# Reading a minibinder's interface with THEM4, substitution by substitution

The binder covers a surface of acyl-coenzyme A thioesterase THEM4 made of a short stretch of helix, the exposed edge of a β-strand beside it, and the loops at their ends. The helix offers small and nonpolar residues, while the strand mixes nonpolar side chains with charged ones. All structures and binding effects described here come from a structure prediction model, and none from a laboratory experiment.

Target sequence: MEYTDIGMCFVCGKRNERGLKLSFEFDREKKSIKTLFRPQEWQQGFGGIVHGGFLAILLDEVMVKLSYEVGIPAVTAEMNLRFKEPARIDRDIIVTGEIIRETKKIIYTKANAKYREGKIVAEAEGKLVKVANS

Starting binder, 86 residues: SDAPLIEALLQFAAVSGVPGYPNAEVRFRRFDASDPDASEALDEVRERYGSVHRWYREGNTLHAVHVMEADGFVYIVEATAERDDQ

Modelled complex:
Amino acid sequence: MEYTDIGMCFVCGKRNERGLKLSFEFDREKKSIKTLFRPQEWQQGFGGIVHGGFLAILLDEVMVKLSYEVGIPAVTAEMNLRFKEPARIDRDIIVTGEIIRETKKIIYTKANAKYREGKIVAEAEGKLVKVANS
Amino acid sequence: SDAPLIEALLQFAAVSGVPGYPNAEVRFRRFDASDPDASEALDEVRERYGSVHRWYREGNTLHAVHVMEADGFVYIVEATAERDDQ
């Protein structure tokens, strides 16, 4: 399977008209990544609450995108999410990811989504399977 | 090619934010459909839930399971949410 960026990624793709078009900050020393998500009304599930699917997609994206940024392309084989509290639609959310450890075939990652003041609304742990070099 | 992954995640994280159930846990797994581990995981899901597409309340816990097969992959999403203290 070839994993080519054609600009249609829902989170960061510039060609995806329905996408979020988020930008990412990468810290090479910490092997971490972050992005700012500003929820909009159409992204709510229950009234006033961000649909958890958006958080899940963002948590997955930061972990996978980080693996590509460090030169170890991988795909998600497993992700465990905890929604710690309902995320309010009218507040900015910072989503971060980091690599915890790496084996020959697997990258283990962590991610979280939090309000600007630092309160965590969701956490994730990822198990990414390395893919052949593209 | 990420559409099946996104669809699986979207269908499933809907348990997040259910009134009265503020906390949720979601486990996402993806298998190559030919991997014996995929068949084993599906058997576990059917044994545990009785179905591969179900959501229900049991005591203080909401449970959901959703299996999707697309593009040679099997996606399994399981979720629980605990009732708020009252």

The binder lays its first helix against the target's Gly52, Gly53, Ala56 and Ile57. The following loop reaches the target's Phe46, and the binder's first strand forms backbone hydrogen bonds with the target's Ala77, Met79, Leu81 and Phe83. Each mutant is made from, and compared with, the best design so far, called the incumbent. Substitutions are always in the binder.

## The far end of the first strand

The first mutant is Arg29Tyr, which replaces an arginine lying against the target's Glu78. It ranks far lower than the starting design. The model no longer places the binder with confidence, so there are no new contacts to read. A long, positive side chain plausibly suits the acidic Glu78 better than a rigid, neutral ring does.

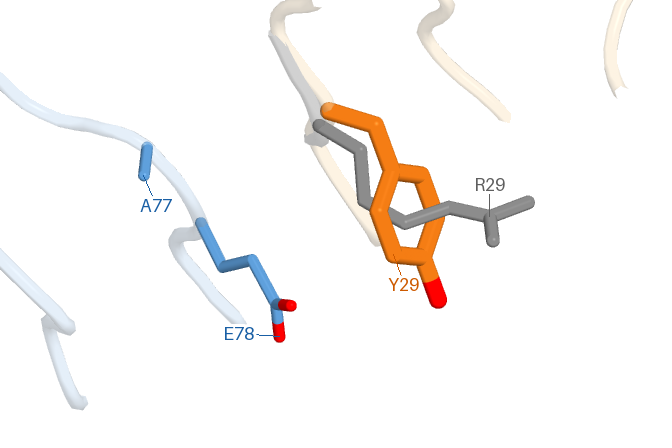
Arg29Tyr beside the target's Ala77 and Glu78, with the old side chain in gray, the new one in orange and target residues in blue. Dashes in these pictures mark polar contacts in a single prediction; the text counts only contacts that most of the models share.

Next door, Arg30Glu reverses the charge of a residue whose backbone hydrogen-bonds to the target's Ala77. This mutant is much less likely to bind, by the model, and it too lacks a reliable pose. Glutamate can make the same backbone bond, so the side chain is the likely cause, perhaps because it adds negative charge in the neighborhood of the target's Glu78.

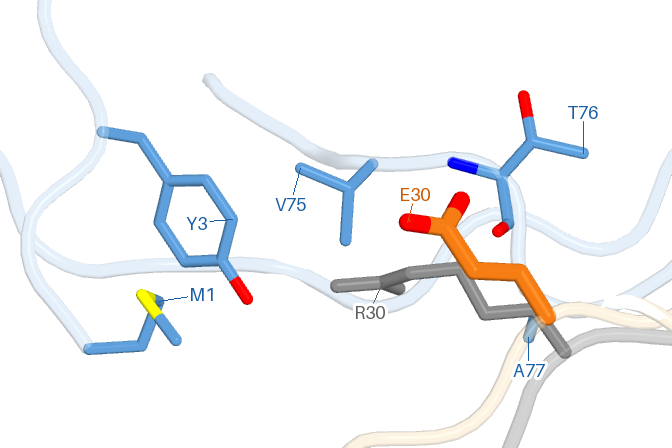
Arg30Glu with the target's Met1, Tyr3, Val75, Thr76 and Ala77.

## The helix and the strand it leads to

Leu10Phe enlarges a residue in the binder's helix that rests on the target's Gly53 and Ile57. The mutant comes out ahead in the prediction and becomes the incumbent. Phe10 keeps the leucine's contacts and also reaches the target's His51 and Phe54. Because glycine has no side chain, Gly53 probably leaves room for a broad ring to lie close to the helix and meet these aromatic neighbors.

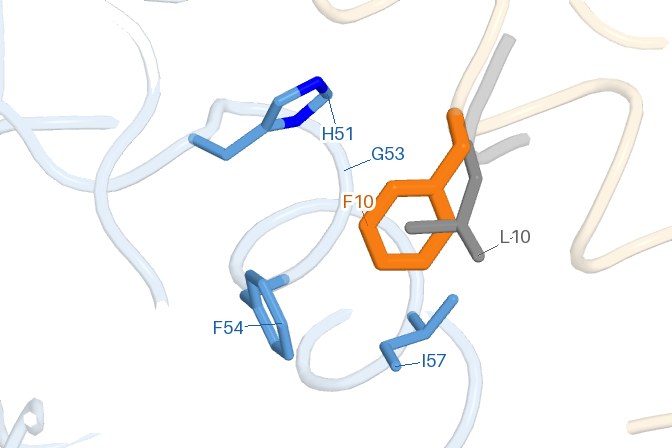
Leu10Phe among the target's His51, Gly53, Phe54 and Ile57.

Pro22Leu alters a loop residue that only grazes the target from Phe83 to Pro86. The ranking is about the same, and the incumbent stays. Leu22 has no consistent partner, while the binder's Val26 gains side-chain contact with the target's Leu81. Little seems to depend on this proline in the current design.

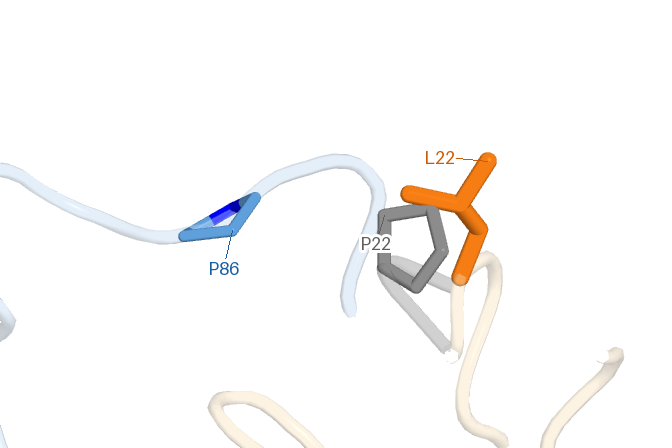
Pro22Leu near the target's Pro86.

Arg30Tyr puts a ring at the end of the strand, where the incumbent's arginine leans on the target's Val75 as well as bonding to Ala77. It ranks lower. The backbone bond survives but the Val75 contact is lost, and new contacts from the binder's Phe12 to the target's Phe83 and from Arg27 to Glu78 do not compensate. Arginine's flexible reach, its charge, or both may matter here.

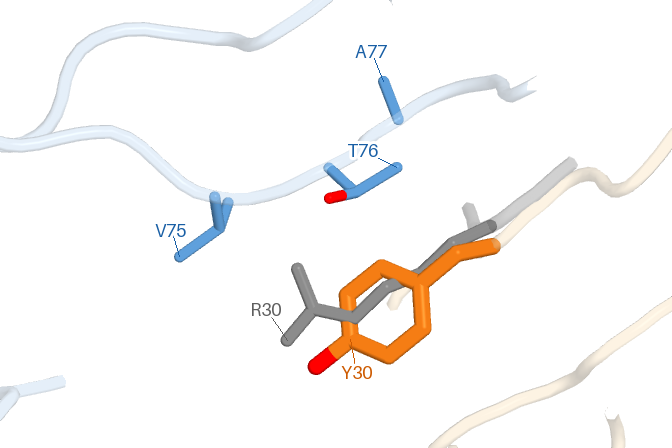
Arg30Tyr alongside the target's Val75, Thr76 and Ala77.

Ala13Val + Ala24Thr gives two alanines branched side chains. Ala13 touches the target's Gly52 and Phe83, and Ala24 both touches Phe83 and hydrogen-bonds to its backbone. The pair comes out behind in the prediction. Thr24 preserves the alanine's contacts and the binder's Glu25 gains a salt bridge to the target's Arg82, but Val13 trades its old partners for His51. That shift suggests crowding at position 13, although neither substitution is tested alone.

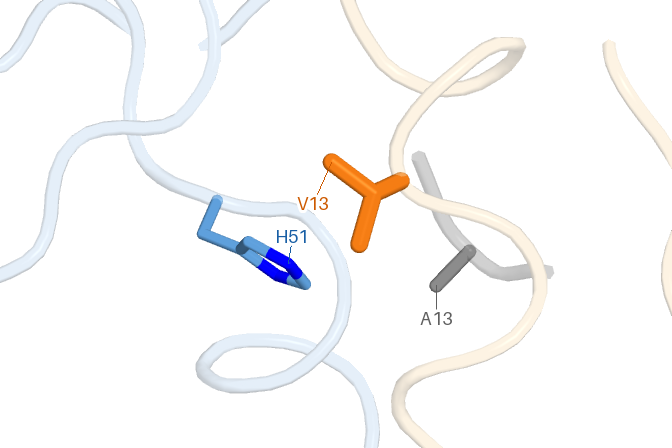
Ala13Val by the target's His51, with the old binder superimposed on the new pose.

At the start of the strand, Asn23Lys replaces a residue that just brushes the target's Phe83 and Lys84. The mutant is more likely to bind, by the model, and takes over as incumbent, carrying Phe10 with it. Lys23 now lies against Lys84. Since both are positive, the benefit probably comes from contact between their long hydrocarbon stems, with the charged tips free to point apart.

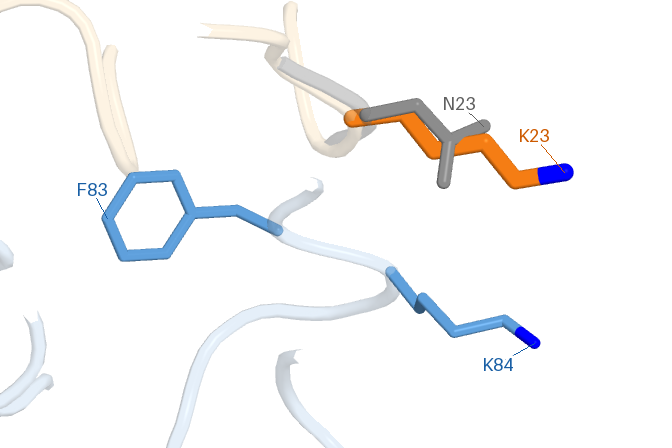
Asn23Lys next to the target's Phe83 and Lys84.

Leu9Trp + Arg29Tyr changes both helix and strand. Leu9 sits against the target's Ala56, Ile57 and Met79, and Arg29 against Glu78. The mutant ranks far lower, with no dependable placement on the target. Tryptophan may be too large for this spot, but Arg29Tyr has already had the same effect by itself, so Trp9 cannot be judged separately.

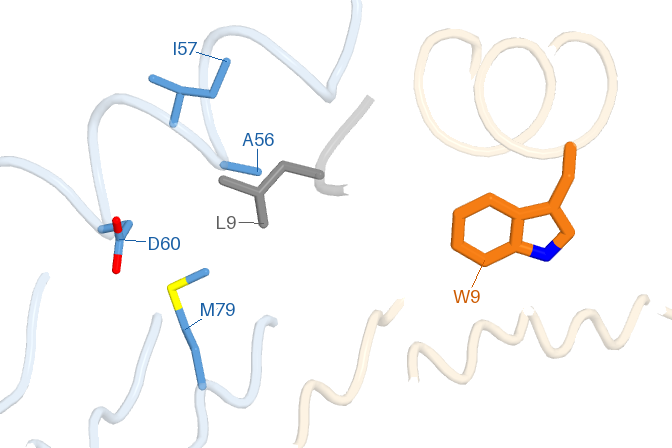
Leu9Trp amid the target's Ala56, Ile57, Asp60 and Met79, with the mutant superimposed on the earlier design's pose.

## Around the target's Phe46 and Arg82

Ala14Ser adds a hydroxyl to a helix residue in faint contact with the target's Phe46 and His51. It comes out level in the prediction and is not kept. Serine makes the same faint contacts, as might be expected of a small change at the rim of an interface.

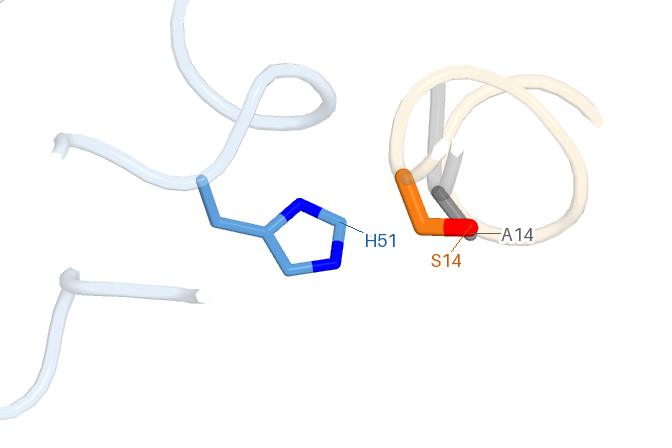
Ala14Ser near the target's His51.

In the binder's loop, Gly17Ser gives a side chain to a residue that skims the target's Phe46. This mutant is less likely to bind, by the model. Ser17 lightly touches Phe46 and Gly52, but the neighboring Val18 loses its hold on Phe46. Glycine allows backbone angles that other residues disfavor, and the loop may need them to position Val18.

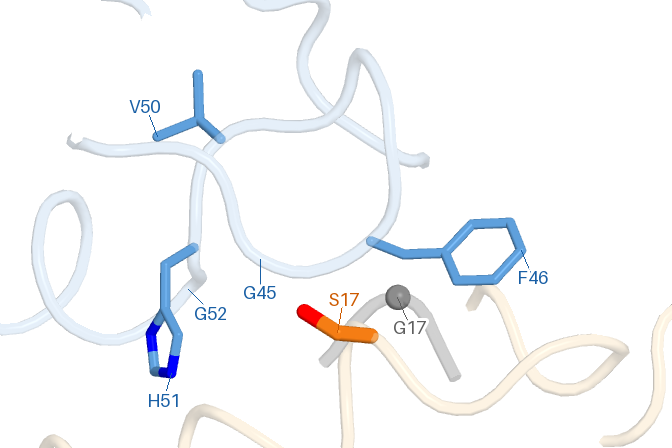
Gly17Ser with the target's Gly45, Phe46, Val50, His51 and Gly52.

Val18Ile lengthens that neighbor, which rests on the target's Phe46. The mutant ranks about even with the incumbent, which remains in place. Ile18 meets the same ring, so either branched, nonpolar side chain appears to serve, and the extra carbon brings no evident gain.

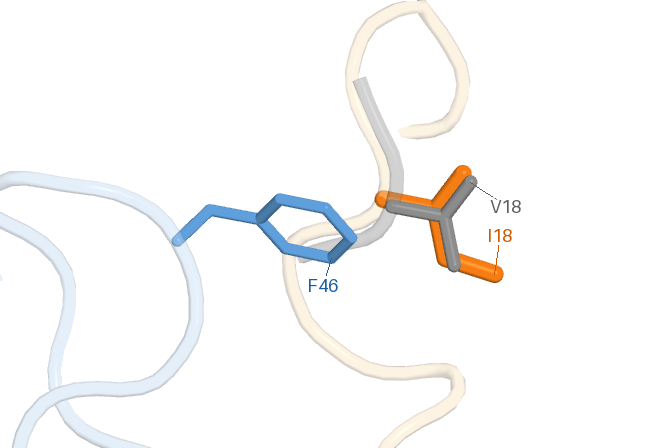
Val18Ile against the target's Phe46.

On the strand, Glu25Thr removes an acidic side chain that lies along the target's Arg82. The model finds binding about as likely as before, and the substitution is not carried forward. Thr25 makes only glancing contact with Leu81 and Arg82. Either the glutamate contributes little, or threonine's preference for β-strands offsets the loss.

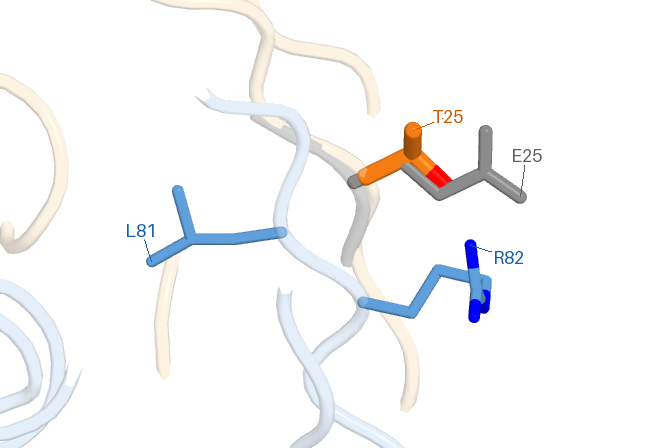
Glu25Thr beside the target's Leu81 and Arg82.

## Across the helix, loop and strands

Phe10Asn + Phe73Lys removes two aromatic rings. Phe10 is nestled among the target's His51, Gly53, Phe54 and Ile57, whereas Phe73, on the binder's fourth strand, has no lasting target contact. The mutant comes out far behind in the prediction. Asn10 only skirts His51, Gly53 and Ile57, and Lys73 grazes the target's Met1 and Tyr3. Losing the nonpolar cover at position 10 is a likely cause, though Lys73 could also unsettle the binder's own fold.

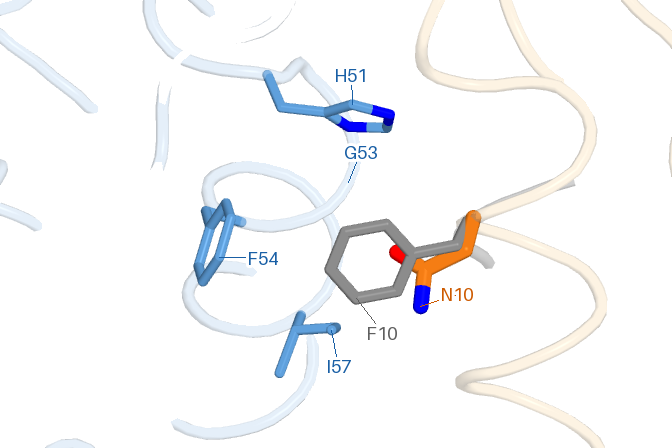
Phe10Asn facing the target's His51, Gly53, Phe54 and Ile57.

Pro19Ser replaces a loop proline that lies against the target's Phe46. It ranks lower. Ser19 retains only a light touch on the ring, and the binder's Pro22 loses its contact with the target's Pro86. Proline probably supplies both a nonpolar face for Phe46 and stiffness that holds the rest of the loop in place.

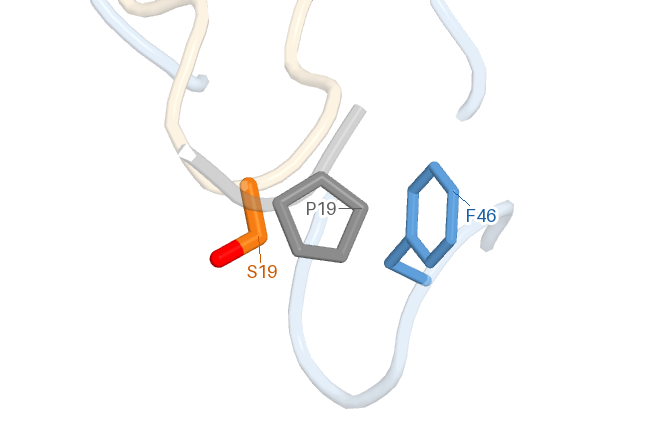
Pro19Ser by the target's Phe46.

Arg30Gly strips away the side chain that touches the target's Val75, at the position whose backbone bonds to Ala77. By the model, the mutant is less likely to bind. As with tyrosine, the hydrogen bond persists and the Val75 contact disappears. With acidic, aromatic and minimal replacements all behind, arginine seems to offer something beyond backbone pairing.

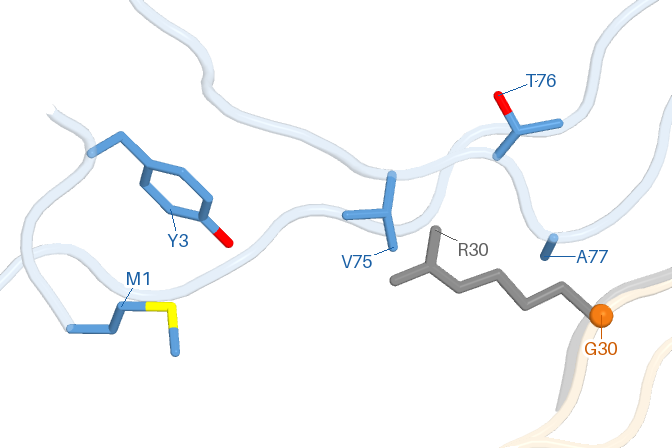
Arg30Gly with the target's Met1, Tyr3, Val75, Thr76 and Ala77.

Leu9Glu + Ala13Gly changes residues one helical turn apart. Leu9 contacts the target's Ala56, Ile57 and Met79, and in this incumbent Ala13 rests on Gly52. The mutant ranks far higher and becomes the incumbent. Glu9 keeps the leucine's partners and adds Asp60, while Gly13 lightly touches His51, Gly52, Gly53 and Phe83. Elsewhere, the binder's Leu5 and Val15 gain contact with the target's Thr76 and Phe83 respectively, as Phe28 and Val26 lose contact with those same residues.

Removing the methyl group at position 13 may let the helix settle differently, which would fit the suspected crowding by valine. Yet Glu9 brings a negative charge close to the negative Asp60, which is normally unfavorable. The contacts do not explain so large a gain, and neither substitution can be credited alone.

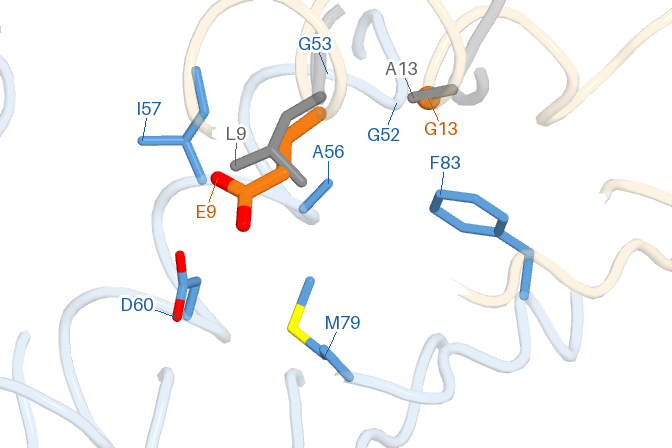
Leu9Glu + Ala13Gly with the target's Gly52, Gly53, Ala56, Ile57, Asp60, Met79 and Phe83.

Gly17Ser + Glu25Thr combines two earlier substitutions on the new incumbent, where Gly17 brushes the target's Phe46 and Pro86 and Glu25 lies along Arg82. The combination comes out far behind in the prediction, and the model cannot settle on a pose. On the previous incumbent, Ser17 was unfavorable and Thr25 neutral. That casts suspicion on the loop, but the pairing or the altered helix may deepen the penalty.

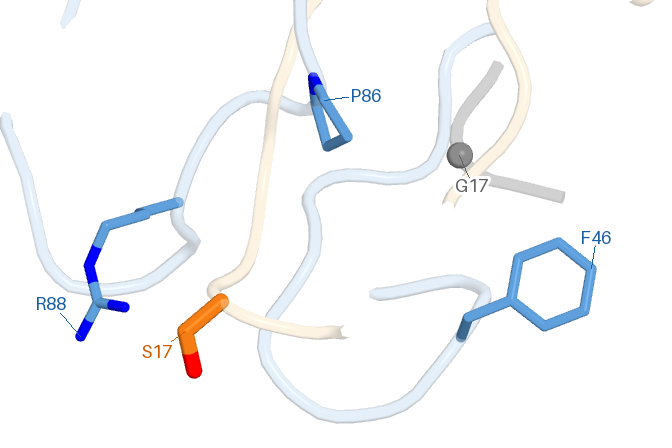
Gly17Ser near the target's Phe46, Pro86 and Arg88, with the mutant superimposed on the earlier design's pose.

## The whole interface

The best design overall carries Leu9Glu + Leu10Phe + Ala13Gly + Asn23Lys. It ranks far higher than the starting binder, and its interface is predicted with confidence.

Final binder: SDAPLIEAEFQFGAVSGVPGYPKAEVRFRRFDASDPDASEALDEVRERYGSVHRWYREGNTLHAVHVMEADGFVYIVEATAERDDQ

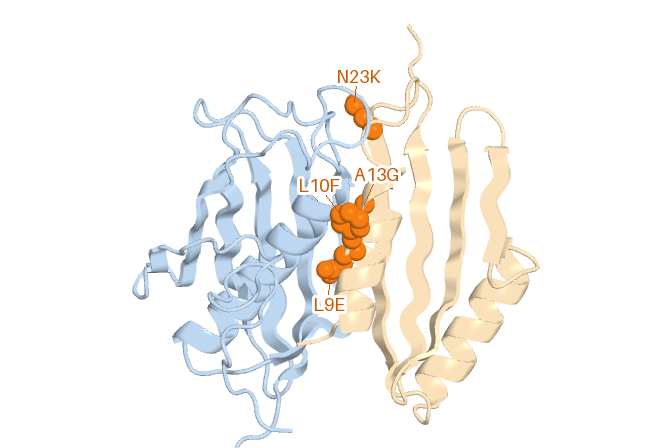
The final complex, with the target in pale blue, the binder in pale orange and the side chains that differ from the start as orange spheres.

Against THEM4's helix, the predictions favor an aromatic ring at binder position 10, covering the target's His51, Gly53, Phe54 and Ile57, with Ile6 also meeting Ile57. They favor Glu9 and Gly13 as a pair, whose separate merits are unknown. Around the target's Phe46, they favor Gly17, valine or isoleucine at 18, and Pro19.

Along the target's strand, the favored design pairs the backbones of binder residues 24, 26, 28 and 30 with Phe83, Leu81, Met79 and Ala77. Long, positive side chains accompany this pairing: Lys23 against the target's Lys84, Arg27 in a salt bridge with Glu78, Arg29 beside it, and Arg30 at the end. Positions 14, 22 and 25 tolerate the single substitutions tried.

The predictions argue against giving up Arg29 or Arg30 and against serine at 17 or 19. Less firmly, since the evidence comes from double mutants, they also disfavor a small polar residue at 10 and added bulk at 13.